Side-chain replacements in a nanobody against a bacterial esterase

The target was a bacterial protein of the esterase/lipase family, possibly a single domain of it: MSERKPTVVLVHGAFADSSSWNGVVEKLQSHEYPVVAAGNPLRTLTTDAEYVRQFVASIGGPVVLVGHSYGGSVISNAAKGLRNVKALVFVAAFLPDEGESAITLSAKFPGSTLGEALRPVPVTLPDGGQVTDLYIDRARFHDQFAADVAEETTSVLAATQRPVTDAALGEGASAPAWKKARCTPGTCHTSARRSVLGA

The starting binder was a nanobody (VHH), numbered here sequentially rather than by an antibody scheme: QVQLVESGGGLVQAGGSLRLSCAASGRTDSILYSGWFRQAPGKEREFVAVVVSVDDNTDYAHSVKGRFTISRDNAKNTVYLQMNSLKPEDTAVYYCAVELYGGKPGGYSYWGQGTQVTVSS

Backbone model:
């Protein structure tokens, strides 16, 4: 029946998983959109973007690619070279210019609270490499990540958050496709809203 | 706790160069990023440069890009600001600041006392 409807691919940001899209998935399904809340490894911007790019390339037909927060950086890089992506939608997302990262954008403003909320966990990779997994402190999760969401809901989100590496948040953007993408209905944050957590 | 001490400020003629240093002591292994800010008389404090600890990724204020370079030396726990092609507009007190994982409220958790840079025309 909905042969002309694109597949909506939803990409979560840092400190989240695909379940962060549950309400959006329900709404899109109620309007008969094919929808997928894709996984996002949260390991490095480059490898996260490649992971999402490969998934989107496997989808037959047109795609609308949606990113929240750090997920906006991921979809901006992933969309390069994809022919089936008809639109990019950015929801409270970082829109870094070439070389910018979530950390460097946050660091430009002394009033940013990102660093104080981060809890690092050192991780040794199987090849002996080192990364630092970053979590949002549970006590600060509501104010940092989900200030407009009920506290009981954010308590569950804080408990189920997935960590992002310091490498992913610090990696500068290499291919800001958002500069060439058209905005669609929904939140589009071109360079005018460059905040750590988005609004 | 982290303590920051800036040095290297002074008087220099326009077109000249200075290198500022910021020596960190204490709990330095938790630094997420280090930055330089400046405040000219009668103006708001403004961002100058930042370096991210994990990968040395950097960013700069537009007004200094191409002239200033931030860097760090992990062995000495020191962050540098190399300032070239100085202009009278660069005259300010320069502050080093760091943010730690789980730091104090208000962003950059620790600040130095500042070092004066004066660029004469």
């Amino acid at each position: 029946m909905s042969e002309r409807k694109p597949t909506v691919v939803l990409v979560h940001g840092a400190f989240a998983d695909s379940s962060s899209w549950n309400g959006v998935v329900e709404k899109l399904q109620s309007h008969e959109y094919p929808v997928v809340a894709a996984g996002n490894p949260l390991r490095t911007l480059t490898t996260d973007a490649e992971y999402v790019r490969q998934f989107v390339a496997s989808i037959g037909g047109p795609v609308v690619l949606v990113g929240h927060s750090y997920g906006g950086s991921v979809i901006s890089n992933a969309a390069k070279g994809l022919r089936n992506v008809k639109a990019l939608v950015f929801v409270a997302a970082f829109l870094p210019d070439e070389g910018e990262s979530a950390i460097t954008l946050s660091a430009k403003f002394p009033g940013s609270t990102l660093g104080e909320a981060l809890r690092p966990v050192p991780v040794t990779l199987p090849d002996g490499g080192q990364v630092t997994d970053l979590y949002i402190d549970r006590a600060r999760f509501h104010d940092q990540f989900a200030a407009d969401v009920a506290e009981e809901t954010t308590s569950v989100l804080a408990a189920t958050q997935r960590p992002v590496t310091d490498a992913a948040l610090g990696e500068g953007a290499s291919a800001p496709a958002w500069k060439k993408a058209r905005c669609t209905p929904g939140t589009c944050h071109t360079s005018a809203r460059r905040s750590v957590l988005g609004a | 706790q982290v303590q920051l001490v800036e040095s290297g400020g002074g008087l220099v003629q326009a077109g000249g160069s200075l290198r500022l240093s910021c020596a960190a002591s204490g709990r330095t292994d938790s630094i997420l990023y280090s930055g330089w800010f400046r405040q000219a008389p009668g103006k708001e404090r403004e961002f100058v440069a930042v370096v991210v600890s994990v990968d040395d990724n950097t960013d700069y204020a537009h007004s200094v890009k191409g002239r200033f370079t931030i860097s760090r030396d992990n062995a000495k726990n020191t962050v540098y600001l190399q300032m070239n092609s100085l202009k009278p507009e660069d005259t300010a007190v320069y502050y080093c600041a760091v943010e730690l994982y789980g730091g104090k409220p208000g962003g950059y958790s620790y600040w130095g006392q500042g070092t004066q840079v004066t660029v004469s025309s």

The site combined helical target residues, including Ile103, Thr104, Ala107, Lys108 and Ala167, with strand residues Leu118, Pro120 and Leu134 and nearby loops. The binder's CDR1 and CDR2 lay mainly against the helices, while CDR3 reached the strands. All structures and outcomes were computed, with predicted complexes and their interface scores standing in for binding measurements. Each variant was compared with the parent, the best design up to that point.

1. In p.Gly102Leu, the replaced CDR3 glycine had made backbone hydrogen bonds with target Gly115 and Leu118. The variant was superior by the score and became the parent. Leucine kept both bonds and added packing against target Leu118, Arg119 and Asp137. The extra buried surface probably outweighed the loss of two contacts, from binder Gly106 to target Glu116 and from binder Tyr108 to target Pro110.

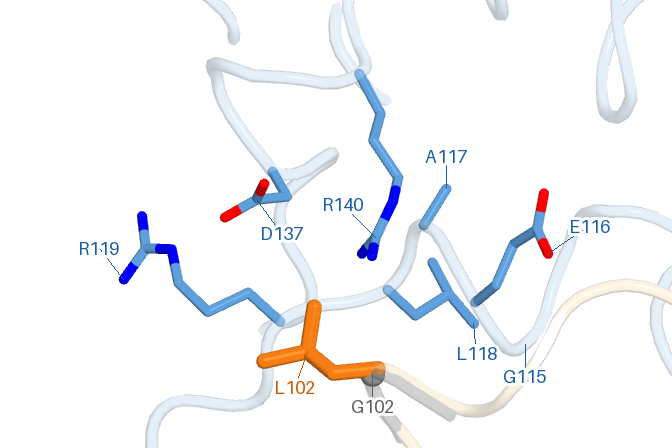
The p.Gly102Leu replacement is shown near target Gly115, Leu118, Arg119 and Asp137, with the old side chain gray, the new one orange and target residues blue. Each close-up shows one of several predicted models, with close polar atoms joined by dashes; some don't hold up in repeat predictions, and the text doesn't count them.

2. Next, p.Leu102His exchanged the leucine lying against target Leu118, Arg119 and Asp137 for a polar ring. This proved inferior, and leucine stayed. No reliable binding pose emerged, so the contacts offered no explanation, though histidine may have suited this surface less well than an aliphatic side chain.

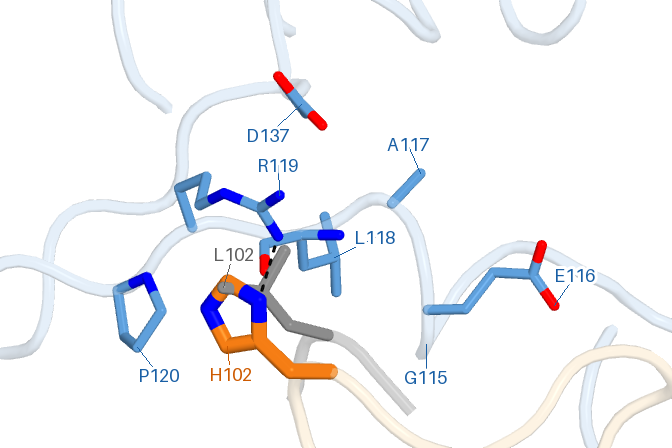
Target Leu118, Arg119 and Asp137 are drawn with p.Leu102His.

3. The variant p.Asp55Thr/p.Tyr108His altered a CDR2 aspartate that grazed target Gly170 and Glu171, and a CDR3 tyrosine that packed against target Ala107 and hydrogen-bonded to its backbone. The score ranked it superior, and both replacements were kept. Thr55 nestled against target Ala167 and Gly170, bonding to the latter's backbone, while His108 preserved the tyrosine's contacts. Elsewhere, binder Leu32, Asn57 and Tyr101 gained contacts and Leu102 lost some. Removing a negative charge near target Glu171 may have helped, but neither replacement was tested alone.

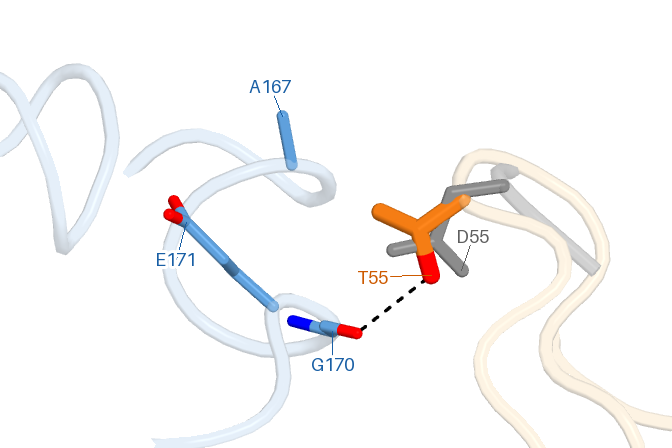
The p.Asp55Thr replacement appears beside target Ala167, Gly170 and Glu171.

4. In p.Val50Ile/p.Leu100Phe, the CDR2 valine had rested on target Thr104 and Ala107, and the CDR3 leucine had only brushed target Gly115 and Glu116. The pair was inferior by the score and was dropped. Ile50 lost Ala107 and Phe100 remained peripheral, although framework Phe37 regained contact with target Pro110. The added bulk apparently brought no better fit.

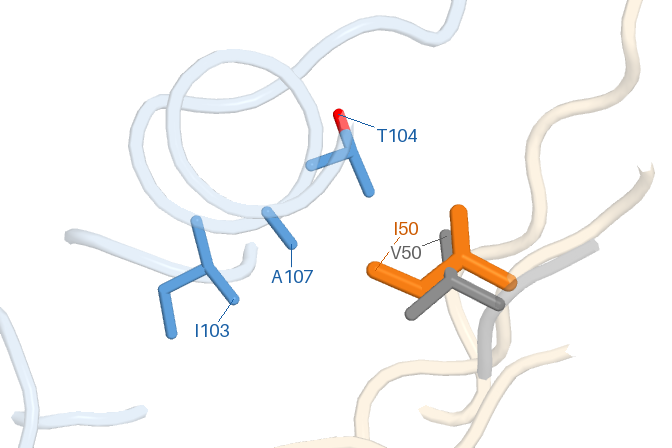
Target Ile103, Thr104 and Ala107 are shown with p.Val50Ile.

5. The variant p.Leu100Ala/p.Tyr101Phe shortened the same leucine and removed the hydroxyl from a tyrosine that contacted target Pro120 and Leu134 and hydrogen-bonded to target Asp166. It scored as superior and became the parent. Ala100 made no lasting contact, while Phe101 packed against target Leu118, Pro120 and Leu134, and binder Gly107 gained a backbone bond to target Gly115. This nonpolar patch seemed to suit a plain aromatic ring, although the credit could not be divided.

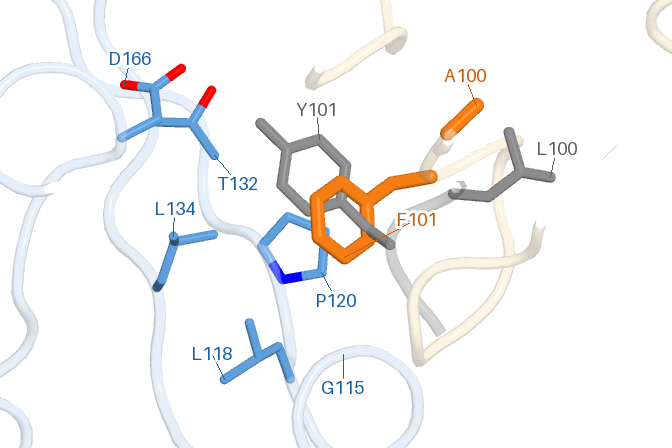
The p.Leu100Ala/p.Tyr101Phe pair is drawn near target Leu118, Pro120, Leu134 and Asp166.

6. With p.Val52Leu/p.Phe101Met, the replacements fell on a CDR2 valine touching target Ile103 and Gly170, and on the ring covering target Leu118, Pro120 and Leu134. The result was far inferior, and the parent stood. The complex could not be modelled with confidence. Both new residues were hydrophobic, suggesting that shape mattered in at least one place.

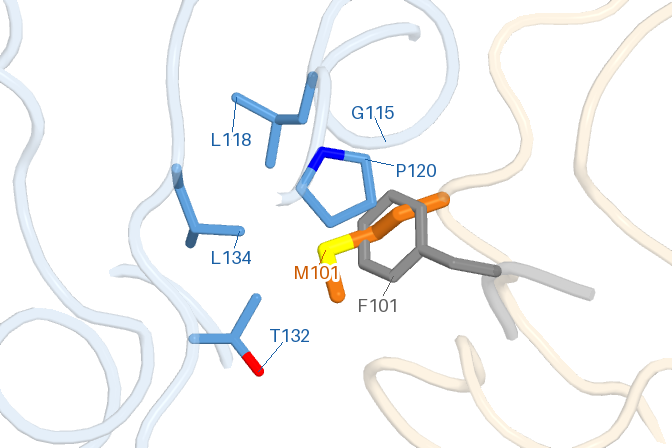
The p.Phe101Met replacement is shown with target Leu118, Pro120 and Leu134.

7. In CDR1, p.Leu32Phe enlarged a side chain that had leaned on target Ile103. By the score it was inferior, so leucine remained. The ring contacted target Leu134 and Asp166 instead, which was probably a poor exchange for the nonpolar contact with Ile103.

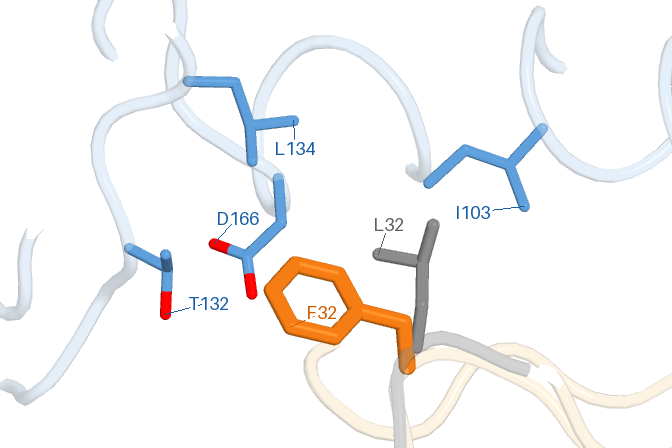
Target Ile103, Leu134 and Asp166 are drawn around p.Leu32Phe.

8. The variant p.Leu32Arg/p.Val52Gly changed two residues that both packed against target Ile103, the valine also reaching target Gly170. It ranked as far inferior and was discarded. Its pose was uncertain, but a charge beside Ile103, a gap left by the valine, or both could have been responsible.

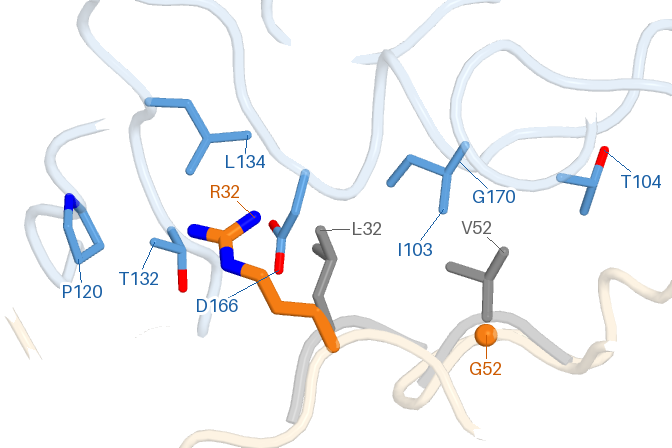
The p.Leu32Arg/p.Val52Gly variant is overlaid on the parent's pose near target Ile103, Asp166 and Gly170.

9. In CDR2, p.Val54Phe replaced a valine sitting against target Asp166 and Ala167. This single change was far inferior by the score, and valine was retained. No dependable pose was found; the ring may simply have been too large to lie against the helix.

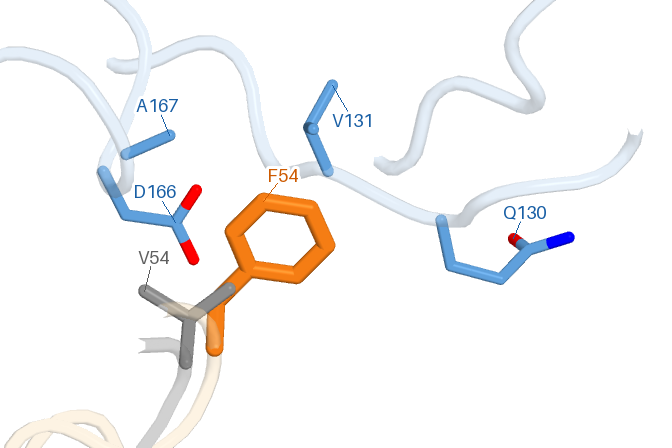
The p.Val54Phe replacement appears with target Gln130, Val131, Asp166 and Ala167.

10. The replacement p.Tyr33Leu removed a CDR1 ring that spanned target Ile103 and Ala107. The variant came out far inferior and was not kept. Leucine still touched Ile103 but no longer Ala107, suggesting that the tyrosine's reach across successive helical turns was important.

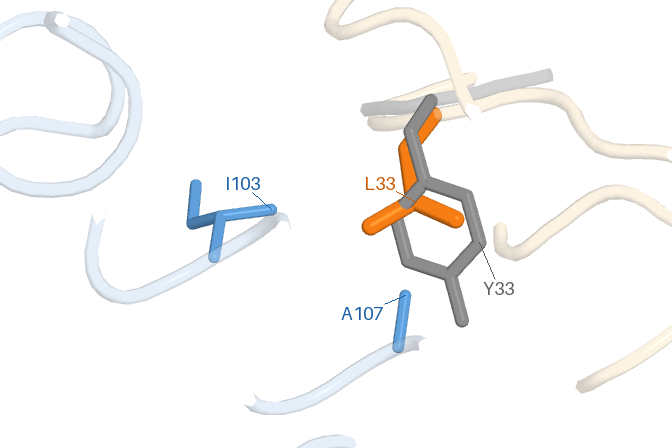
Target Ile103 and Ala107 are shown beside p.Tyr33Leu.

11. In CDR3, p.Gly107Leu added a side chain to a residue whose backbone hydrogen-bonded with target Gly115. The score judged it superior, making it the parent. Leucine preserved the bond and also packed against Gly115. A target glycine leaves its backbone exposed, and covering it probably tightened the fit.

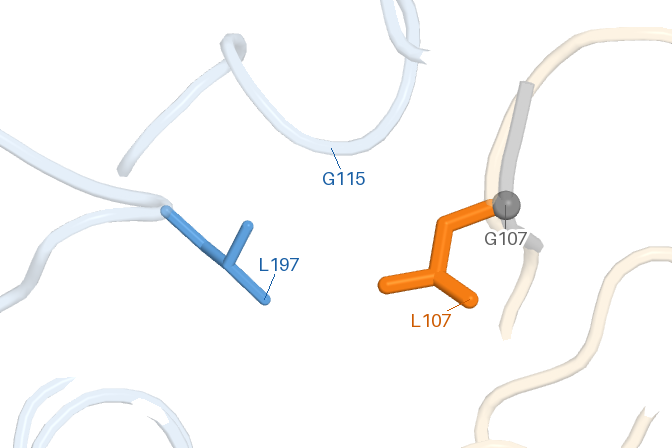
The p.Gly107Leu replacement is drawn with target Gly115 and Leu197.

12. The variant p.Tyr33Leu/p.Phe101Met removed both the ring on target Ile103 and Ala107 and the ring on target Leu118, Pro120 and Leu134. It was far inferior to the parent, which was retained. The prediction settled on no trustworthy pose. Since p.Tyr33Leu had been very costly alone, this revealed little about methionine.

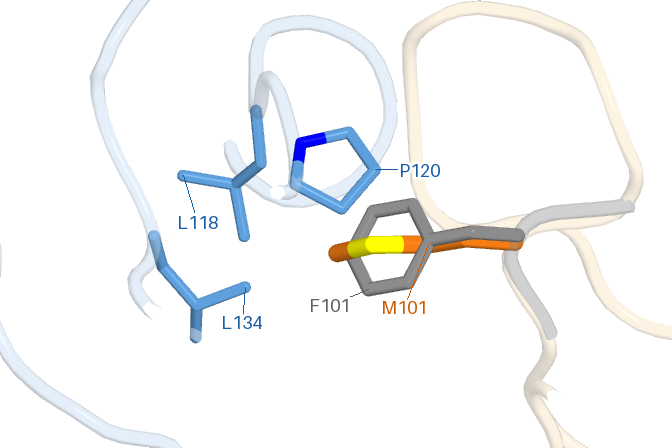
Target Leu118, Pro120 and Leu134 appear with p.Phe101Met.

13. In p.Thr55Ser/p.Phe101Val, both side chains shrank. The threonine had packed against target Ala167 and Gly170 and bonded to the latter, while the phenylalanine had covered target Leu118, Pro120 and Leu134. A far inferior score ruled the pair out. Ser55 merely skimmed Gly170, Val101 kept only Pro120, and binder Asn57 lost its bond to target Ser101. Small gains elsewhere apparently could not offset the thinner packing at both positions.

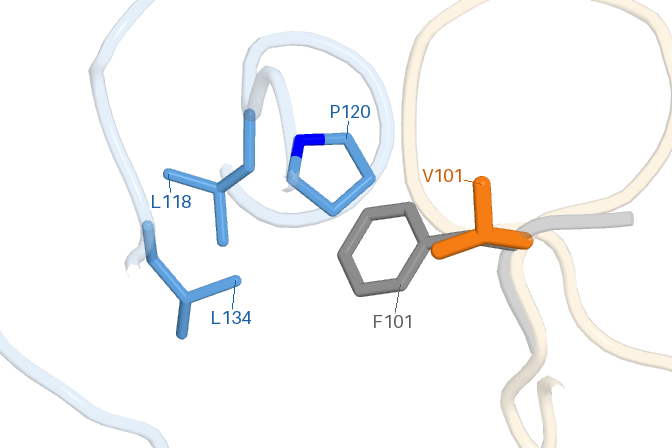
The p.Phe101Val replacement is shown near target Leu118, Pro120 and Leu134.

14. The variant p.Val52Gly/p.Thr55Val took away the side chain touching target Ile103 and Gly170, along with the hydroxyl of the threonine bonded to Gly170. It was far inferior by the score, leaving the parent unchanged. Without a credible pose, lost packing and a lost hydrogen bond both remained possible causes.

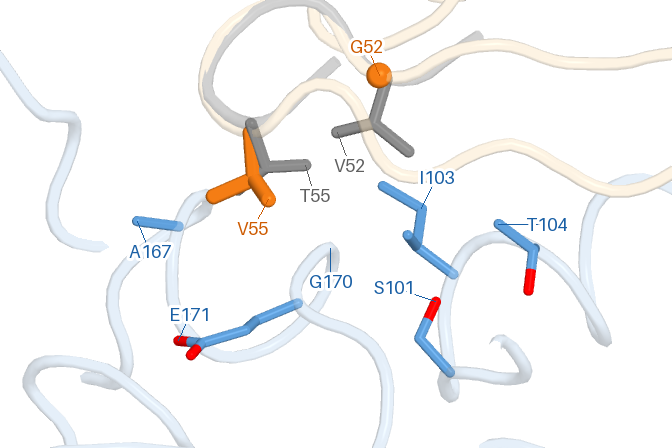
The p.Val52Gly/p.Thr55Val pair is drawn with target Ile103, Ala167 and Gly170.

15. In p.Asp59Lys/p.Gly106Asn, the CDR2 aspartate had touched target Thr104 and formed a salt bridge with target Lys108, while lying near the like-charged target Glu100. The CDR3 glycine had made a backbone bond with target Leu118. The variant scored as far inferior and was set aside. Its placement was unreliable. Lysine might have traded the salt bridge for repulsion from Lys108, or asparagine might have disturbed the loop.

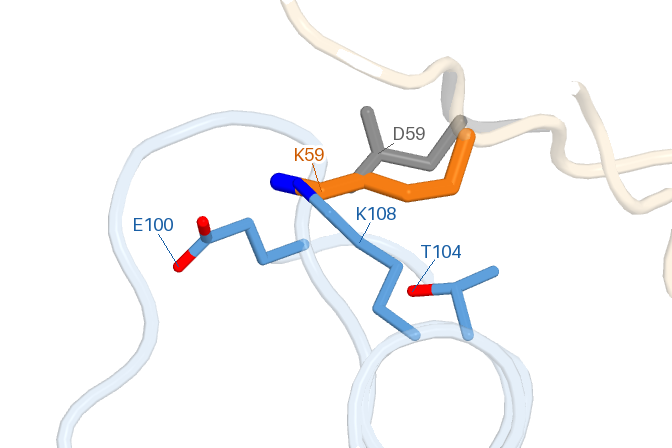
The p.Asp59Lys replacement is overlaid on the parent's pose beside target Glu100, Thr104 and Lys108.

16. The variant p.Glu99Leu/p.Ser109Met changed two CDR3 residues that had no persistent contact with the target. It was superior by the score, and both replacements were kept. Neither new side chain engaged the target steadily, but binder His108 now packed against target Glu116, and binder Gly106 lost its bond to target Leu118. The contacts did not explain the gain, which may have reflected a change in loop shape.

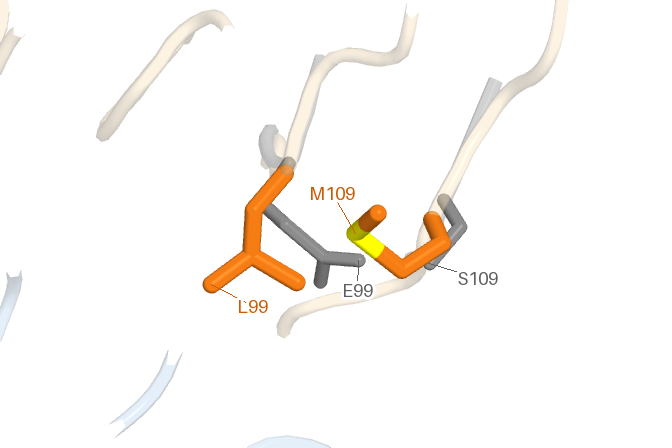
The p.Glu99Leu/p.Ser109Met pair is shown with no target residue near enough to draw.

The best design carried p.Asp55Thr/p.Glu99Leu/p.Leu100Ala/p.Tyr101Phe/p.Gly102Leu/p.Gly107Leu/p.Tyr108His/p.Ser109Met. It was far superior to the start by the score, and its interface was predicted with confidence. Its sequence was: QVQLVESGGGLVQAGGSLRLSCAASGRTDSILYSGWFRQAPGKEREFVAVVVSVTDNTDYAHSVKGRFTISRDNAKNTVYLQMNSLKPEDTAVYYCAVLAFLGKPGLHMYWGQGTQVTVSS

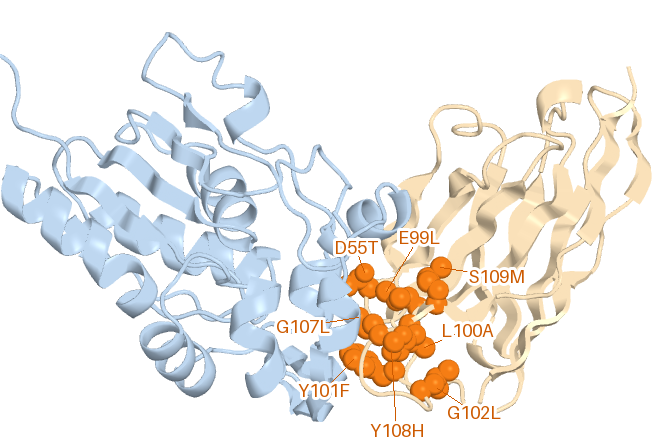
The whole final complex is shown with the target pale blue, the binder pale orange and side chains that differ from the start as orange spheres.

Against this target, the predictions favored close-fitting, largely nonpolar cover of the helix bearing Ile103, Thr104 and Ala107. The binder supplied it with an aromatic ring at 33, leucine at 32 and valines at 50 and 52, supported by framework Phe47. They also favored a compact binder Val54 against target Asp166 and Ala167, and a ring at binder position 101 over target Leu118, Pro120 and Leu134. In CDR3, leucine was preferred to glycine at 107, over target Gly115, and at 102, although that residue's early contacts did not persist in the final model.

The favored polar contacts came from CDR2, where Thr55 bonded to target Gly170, Asn57 bonded to target Gly99 and Ser101, and Asp59 paired with target Lys108. The clearest things to avoid, each tested alone, were phenylalanine at binder position 32 or 54, leucine at 33 and histidine at 102. The predictions also disfavored changing binder Val52, removing the ring at 101, replacing Thr55 with serine or valine, and reversing the charge at 59, though that evidence came only from paired replacements.